The starting design is a helical minibinder of 78 residues, modelled against a bacterial RCK C-terminal domain-containing protein.

Target sequence: MENRFRDYNLALFCGGRRVFASQGKGLRPLVECLDACRDLRDCVLHDKIMGLAAARLAADSGIVREIAARTASEPAARFLESRGIPLEAEGTVPAILTQDGSAVCPGERIALAVEDPVRFEKEIRAMLASGAAGIPAGQ

Starting binder sequence: NERAAAADLLVRSFEAFGRMLRRRPPASFDEREFRRVRRRIERLARRGDLRAARRAFRRYARQLGDDAYDAFEDFFFQ

A model of the two together, with the target as the first chain:
Amino acid sequence: MENRFRDYNLALFCGGRRVFASQGKGLRPLVECLDACRDLRDCVLHDKIMGLAAARLAADSGIVREIAARTASEPAARFLESRGIPLEAEGTVPAILTQDGSAVCPGERIALAVEDPVRFEKEIRAMLASGAAGIPAGQ
Amino acid sequence: NERAAAADLLVRSFEAFGRMLRRRPPASFDEREFRRVRRRIERLARRGDLRAARRAFRRYARQLGDDAYDAFEDFFFQ
């Protein structure tokens, strides 16, 4: 697998053309991408780290046909398979951890706990509005 | 209980890192050394010293080279 994430952490391709790109981290660039591109369909999402929260947002948007990641969490891979969205990932991890390794990331905890897709998206957006998904301390 | 769960996740993350390494092993990869580092990480994590366990994980990844270290960083929220 090529290092497709040298120049971006997230990109959306539609009709063979890159319509969105970001070097931002966390879920915020993904939410921005899906909002900006909400009328597009059958796109390929490149996202360097595909956790369950990212997978659910991408799948529920209706925009994304296929996902390429460097790393996917096991829950994300299972979820995408259940939704019929092909995932190409170099490797799989059991969970996406906080910077110090003490816990599962807040976005991942919401994705694991909140089954209802309307409440899930609302909680993710509330988290992003508060800045909780910002840059980890000590970067 | 939360510490036990966090320790388990960190150890399982190191095992997943090992599976990624084995798909395309660095020249310096050695299975016995991997197992020694795994045991050290587990001891530290079970003791509640998760920062030391993560440092041992990071140090091991750095010793294997740039590609391994880059892969290590994928396990942690940036």

The binder sits mainly on the target stretch from Glu90 to Ser102, most of it loop. Its first helix runs along this stretch, and its third meets target Gln99, Asp100 and Ser102. In the fourth helix, binder Asp70 and Asp74 form salt bridges with target Arg70, while binder Phe75 and, in the tail, Phe77 make backbone hydrogen bonds with target Leu97. All structures and effects on binding described here are computed, not measured. Each step mutates the incumbent, the best design so far.

## Step 1: Position 75

Binder Phe75, which lies against target Val93 and hydrogen-bonds to the backbone of Leu97, changes to Trp. The modelled interaction gets weaker, and Phe stays. No reliable pose emerges, so it is only an inference that the indole is too bulky beside the paired backbones.

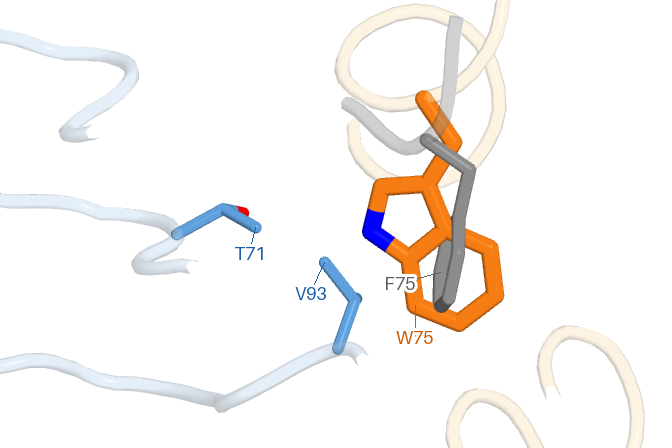
Phe75 to Trp near target Thr71 and Val93, with the old side chain gray, the new one orange and target residues blue. The close-ups each come from a single predicted structure, whose polar contacts are dashed; the description keeps to bonds found in a majority of the models.

## Step 2: Position 9

The mutation is Leu9 to Glu, at a first-helix position resting on target Leu97. It is expected to hurt and is dropped. The binder can no longer be placed with confidence, plausibly because a carboxylate is costly to bury against a leucine.

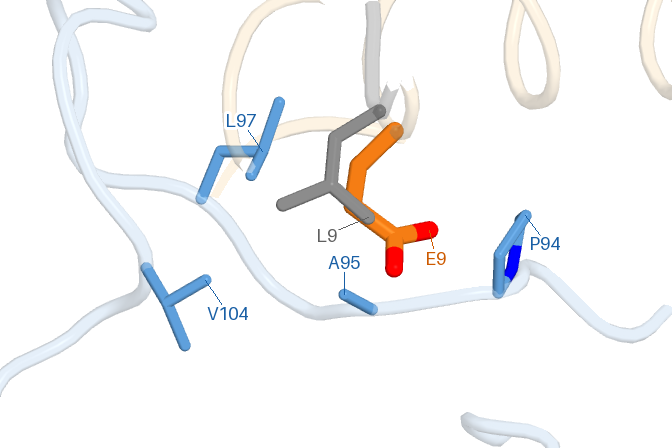
Leu9 to Glu, with target Pro94, Ala95, Leu97 and Val104.

## Step 3: Positions 6, 9, 23 and 50

This step combines Ala6 to Gly, Leu9 to Ala, Arg23 to Asn and Leu50 to Met. Binder Ala6 and Leu50 touch target Ser102, Leu9 touches target Leu97, and Arg23 hydrogen-bonds to the backbone of target Glu90. The variant comes out behind in the prediction, without a dependable pose, and the starting design stays. Shorter side chains probably give up packing and reach, though no single mutation can be blamed.

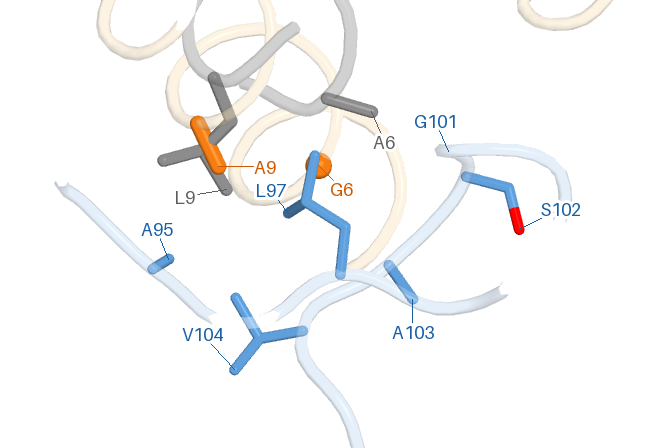
Leu9 to Ala and Ala6 to Gly, with target Ala95, Leu97 and Gly101 through Val104.

## Step 4: Position 6

Ala6 to Ile replaces a methyl group that contacts target Ser102. The modelled interaction gets stronger, making this the incumbent. Ile6 reaches both Ser102 and Ala103 of the target, and likely helps by covering more of that loop. Elsewhere, binder Ser13 settles against target Pro94, and binder Phe76 loses contact with target Gln99.

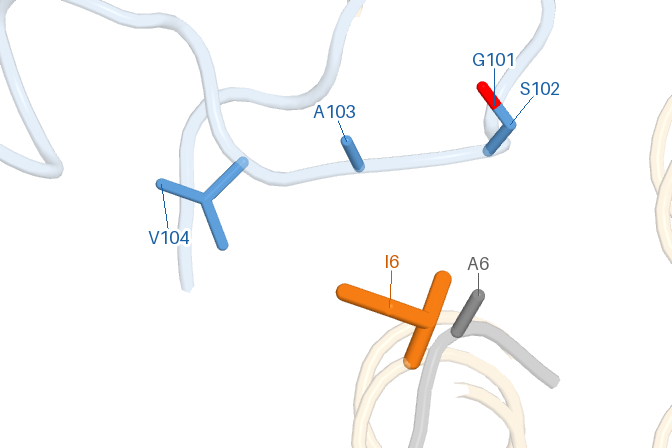
Ala6 to Ile beside target Gly101 through Val104.

## Step 5: Position 6

Ile6 to Leu puts an isomer at the binder position facing target Ser102 and Ala103. This is expected to reduce affinity, so Ile remains. Leu touches the same residues, which leaves the contacts uninformative. Branching next to the backbone may give Ile the closer fit.

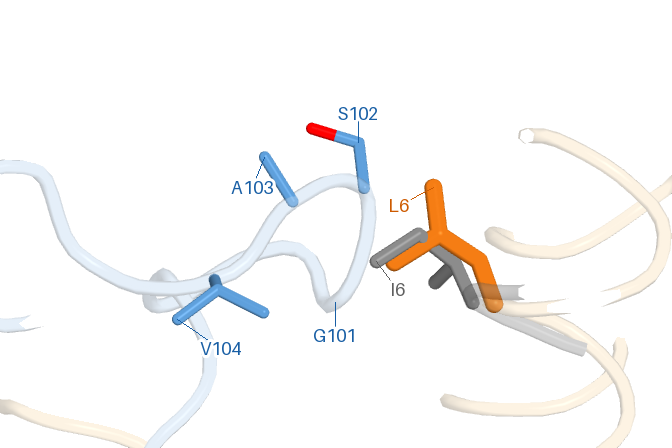
Ile6 to Leu beside target Gly101 through Val104.

## Step 6: Position 13

In the first helix, Ser13 to Val alters a residue lying against target Pro94. The variant falls far behind in the prediction and is discarded. There is no trustworthy pose to inspect, but a branched, nonpolar group may be ill suited to a spot so near the target's backbone.

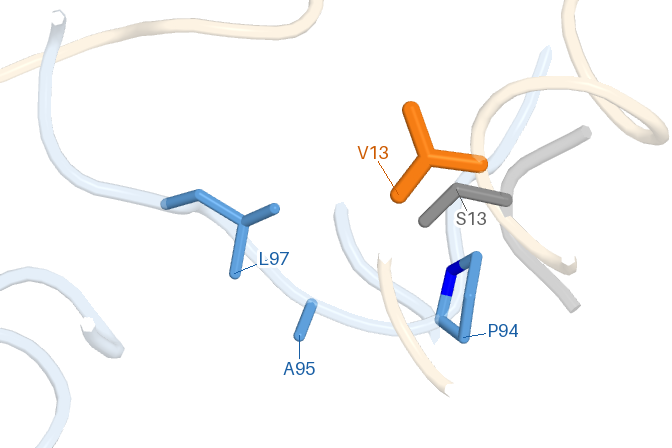
Ser13 to Val, with target Pro94, Ala95 and Leu97.

## Step 7: Positions 6, 9, 13 and 74

The mutations are Ile6 to Val, Leu9 to Met, Ser13 to Asp and Asp74 to Gln. On the target, Ile6 contacts Ser102 and Ala103, Leu9 contacts Ala95 and Leu97, and Ser13 contacts Pro94. Binder Asp74 engages target Ile49, Arg70 and Thr71. The modelled interaction gets much weaker, no convincing pose remains, and the incumbent stands. Losing the Asp74 charge could contribute, but the effects cannot be separated here.

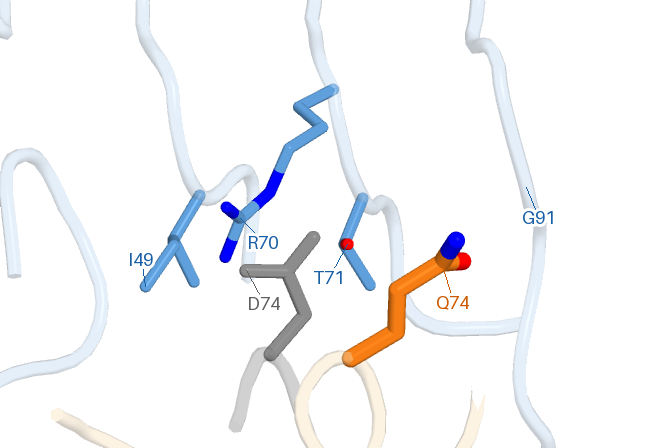
Asp74 to Gln, with target Ile49, Arg70, Thr71 and Gly91.

## Step 8: Positions 6, 50, 74 and 76

Ile6 to Trp and Leu50 to Arg come with Asp74 to Ala and Phe76 to Tyr. Beforehand, Ile6 meets target Ser102 and Ala103, Leu50 grazes target Gly101 and Ser102, Asp74 holds target Ile49, Arg70 and Thr71, and Phe76 rests on target Leu97 and Gly101. The set is expected to hurt and is not kept.

Trp6 contacts target Gly101 and Ser102, which Arg50 only brushes, and Tyr76 retains just target Leu97. Ala74 touches target Arg70 but has neither the salt bridge nor the hydrogen bond, and binder Phe75 loses its backbone bond to target Leu97. These losses seem to outweigh new salt bridges from binder Asp67 and Asp70 to target Arg70 and Lys48 respectively, and a contact between binder Met20 and target Glu90.

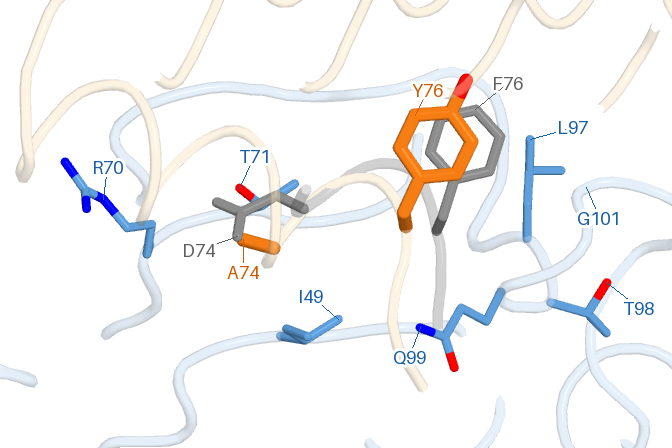
Asp74 to Ala and Phe76 to Tyr, with target residues including Arg70, Thr71, Leu97 and Gly101.

## Step 9: Positions 10, 70, 77 and 78

This step makes Leu10 to Phe, Asp70 to Pro, Phe77 to Asp and Gln78 to Leu. Binder Leu10 and Gln78 skim target Leu97 and Gln99 respectively, and binder Asp70 pairs with target Arg70. Phe77 bonds to the target's Leu97 backbone and touches its Cys105, Ala137 and Gln139. Predicted affinity drops, leaving the incumbent in place.

Phe10 now meets target Gly101, Leu78 target Gln99, and Leu50 target Ser102. However, Pro70 loses the salt bridge and Asp77 keeps only the backbone bond. Those losses, or strain from a proline in the fourth helix, may explain the result.

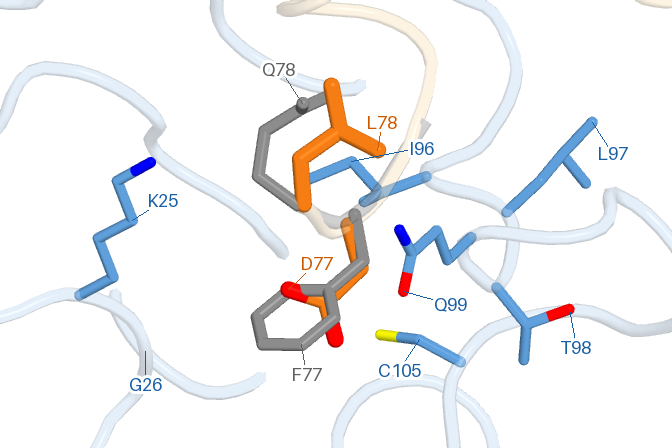
Phe77 to Asp and Gln78 to Leu, with target residues including Ile96, Leu97, Gln99 and Cys105.

## Step 10: Position 24

Arg24 to Ile changes a binder loop residue that only just reaches target Met1. It comes out ahead in the prediction and is carried forward. Ile24 makes no lasting target contact, so the benefit is probably indirect: binder Glu2 gains a salt bridge with target Arg109, and binder Met20 leans on target Thr92.

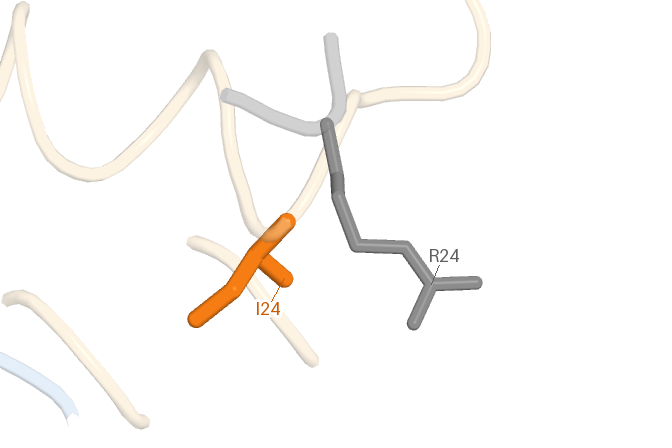
Arg24 to Ile, with the old binder laid onto the new pose and no target residue near enough to draw.

## Step 11: Position 77

Binder Phe77, touching target Cys105 and bonded to the target's Leu97 backbone, changes to Pro. The modelled interaction weakens, and Phe is retained. Pro77 nestles against target Ile49 and Ile96, and binder Gln78 gains contact with target Gln99. Proline has no amide hydrogen, however, and the backbone bond disappears, as does the salt bridge from binder Asp70 to target Arg70. Here the new packing apparently does not compensate.

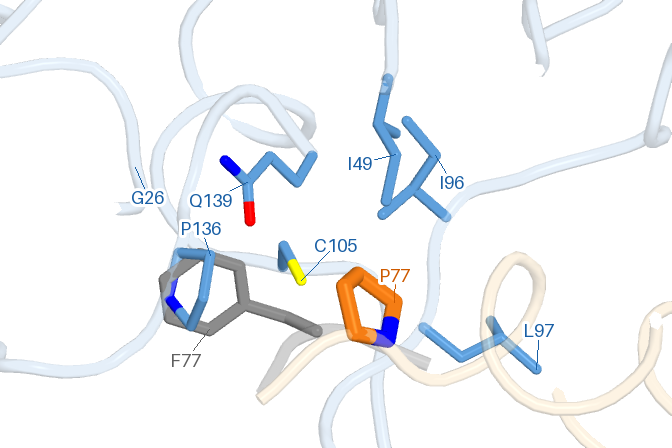
Phe77 to Pro, with target residues including Ile49, Ile96, Leu97 and Cys105.

## Step 12: Positions 13, 24, 75 and 77

Ser13 to Asn, Ile24 to Arg, Phe75 to Met and Phe77 to Pro are made together. Ser13 touches target Pro94, while Ile24 has no stable partner. Phe75 and Phe77 contact target Val93 and Cys105 respectively, and both bond to the target's Leu97 backbone. The combination is expected to enhance affinity and becomes the incumbent.

Asn13 hydrogen-bonds to the backbone of target Ala95, Met75 preserves the contacts of Phe75, and the restored Arg24 stays free. Pro77 again sits on target Ile49 and Ile96, with Gln78 on target Gln99, but now binder Asp70 keeps its salt bridge and also packs against target Arg70. Binder Leu10, Met20 and Arg51 lose contacts with target Leu97, Thr92 and Asp100 respectively. The new hydrogen bond and retained salt bridge may offset proline's cost, although no one mutation can take the credit.

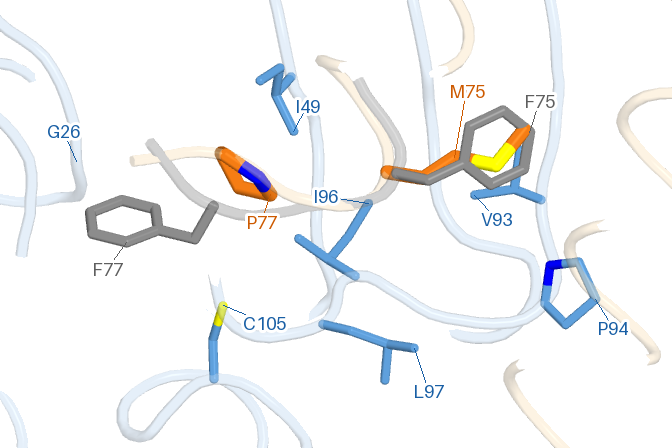
Phe77 to Pro and Phe75 to Met, with target residues including Ile49, Val93, Ile96 and Leu97.

## Step 13: Position 13

Asn13 to His replaces the binder residue bonded to the backbone of target Ala95. Predicted binding is far weaker, so Asn stays. The model yields no reliable pose. Taken with Ser13 to Val, this suggests a tight site that suits compact polar groups and has little room for a ring.

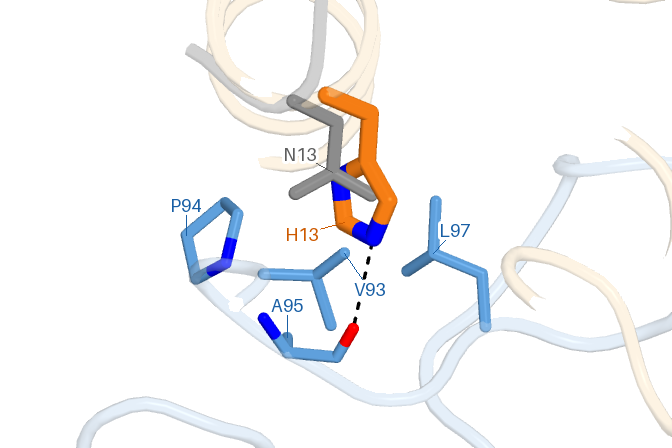
Asn13 to His, with target Val93, Pro94, Ala95 and Leu97.

## Step 14: Position 70

Asp70 to Glu lengthens a binder side chain that packs and pairs with target Arg70. The prediction is essentially unchanged, and the incumbent keeps Asp. Glu70 makes the same contacts, while binder Arg51 regains a salt bridge with target Asp100. The target's flexible Arg70 can presumably accommodate either acid.

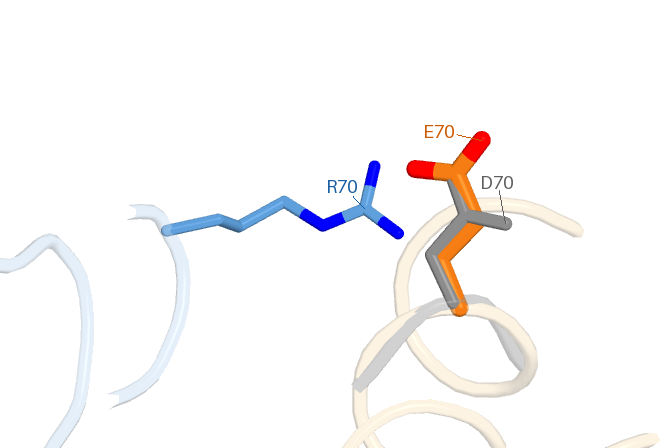
Binder Asp70 to Glu beside target Arg70.

## Step 15: Position 74

Asp74 to Gln is made alone. This binder aspartate lies against target Ile49 and Thr71, hydrogen-bonds to the latter and forms a salt bridge with target Arg70. The mutation is expected to reduce affinity sharply and is rejected. Gln74 still touches Arg70 and bonds to Thr71, but loses the salt bridge and the Ile49 contact, and binder Asp70 packs less closely on the arginine. The short, charged side chain thus appears to supply much more than a hydrogen bond.

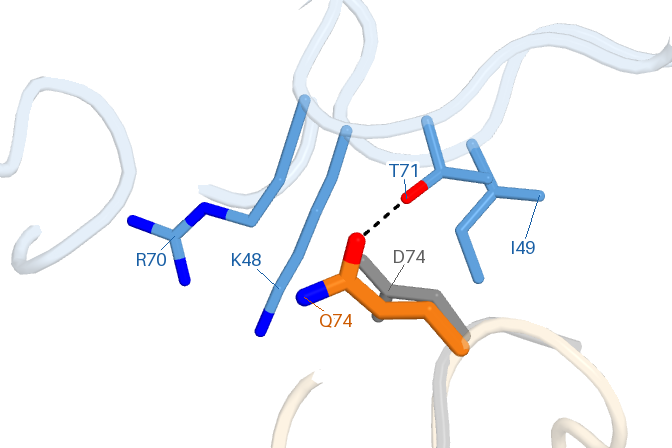
Asp74 to Gln, with target Lys48, Ile49, Arg70 and Thr71.

## Step 16: Positions 10, 49, 58 and 71

The binder receives Leu10 to Ile, Asp49 to Arg, Arg58 to Glu and Ala71 to Leu. Leu10 brushes target Leu97 and Gly101, and the others have no consistent target contact. The modelled interaction strengthens, and all four are kept. Ile10 is just as peripheral, the rest remain off the interface, and binder Asp70 loses some packing on target Arg70. The contacts do not explain the gain, which might arise within the binder's own fold.

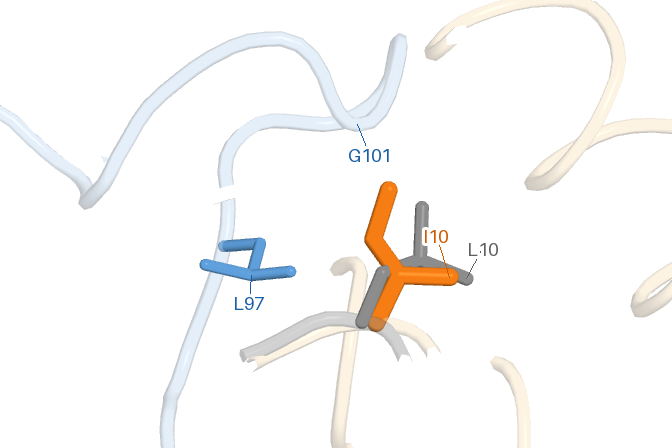
Leu10 to Ile, with target Leu97 and Gly101.

## Step 17: Position 12

Arg12 to Tyr changes a first-helix residue that lies over target Pro94 and forms a salt bridge with target Glu74. The variant comes out behind in the prediction, and Arg remains. Tyr12 keeps the proline contact, and binder Asp70 regains packing on target Arg70, so the lost charge pair is the likely cost.

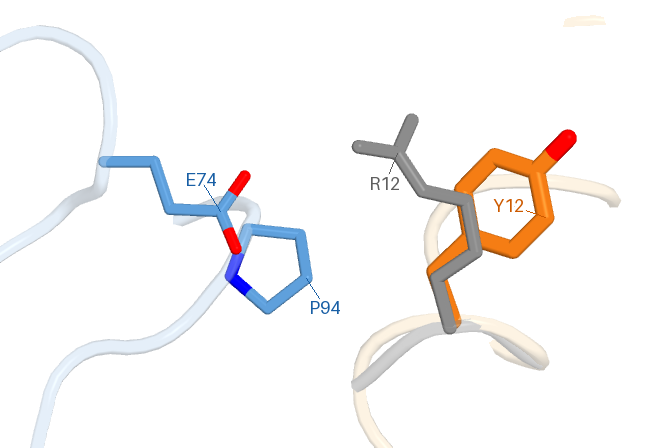
Arg12 to Tyr, with target Glu74 and Pro94.

## Step 18: Position 6

Ile6 to Leu is applied to the current incumbent, where Ile still contacts target Ser102 and Ala103. It is expected to hurt, as in step 5, and is dropped. Leu6 meets the same residues, while binder Leu50 leaves target Ser102 and binder Arg24 gains a salt bridge with target Glu90. The same outcome in two backgrounds suggests that side-chain shape matters here.

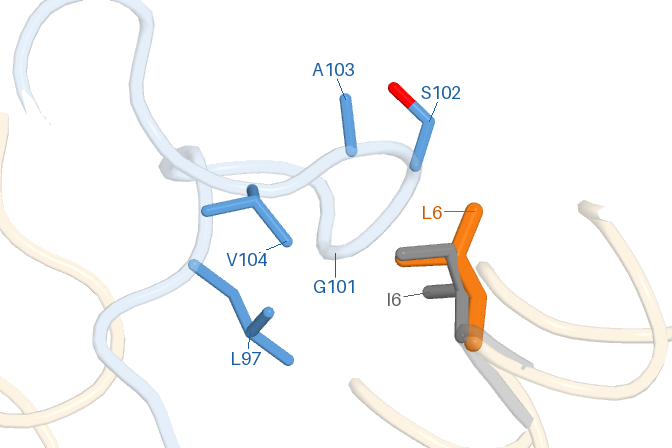
Ile6 to Leu, with target Leu97 and Gly101 through Val104.

## What the predictions favor

The best design comes from step 16 and is far ahead of the start in the prediction, with a confidently modelled interface. It carries Ala6 to Ile, Leu10 to Ile, Ser13 to Asn, Asp49 to Arg, Arg58 to Glu, Ala71 to Leu, Phe75 to Met and Phe77 to Pro.

Final binder sequence: NERAAIADLIVRNFEAFGRMLRRRPPASFDEREFRRVRRRIERLARRGRLRAARRAFERYARQLGDDAYDLFEDMFPQ

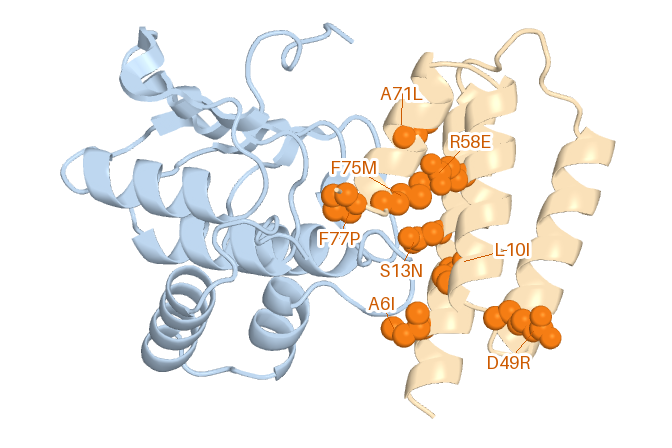
The final complex, with the target pale blue, the binder pale orange and side chains that differ from the start as orange spheres.

Along the binder's first helix, the predictions favor Ile6 against target Ser102 and Ala103, a hydrophobic Leu9 against target Ala95 and Leu97, and a positive Arg12 opposite target Glu74. Position 13 suits a compact polar residue, such as Asn bonding to the target backbone. Binder Arg23 and Arg54 also bond to that backbone, though neither is tested alone.

In the fourth helix, the predictions favor acids facing target Arg70: Asp at binder position 74, and Asp or Glu at 70. Binder position 75 accommodates Phe or Met against target Val93 while its backbone pairs with target Leu97, on which binder Phe76 rests. Binder Pro77 fits against target Ile49 and Ile96, but comes out ahead only alongside other mutations.

The binder substitutions predicted to be worth avoiding are Leu at 6, Glu at 9, Tyr at 12 and Trp at 75, and above all Val or His at 13 and a neutral Gln in place of Asp74.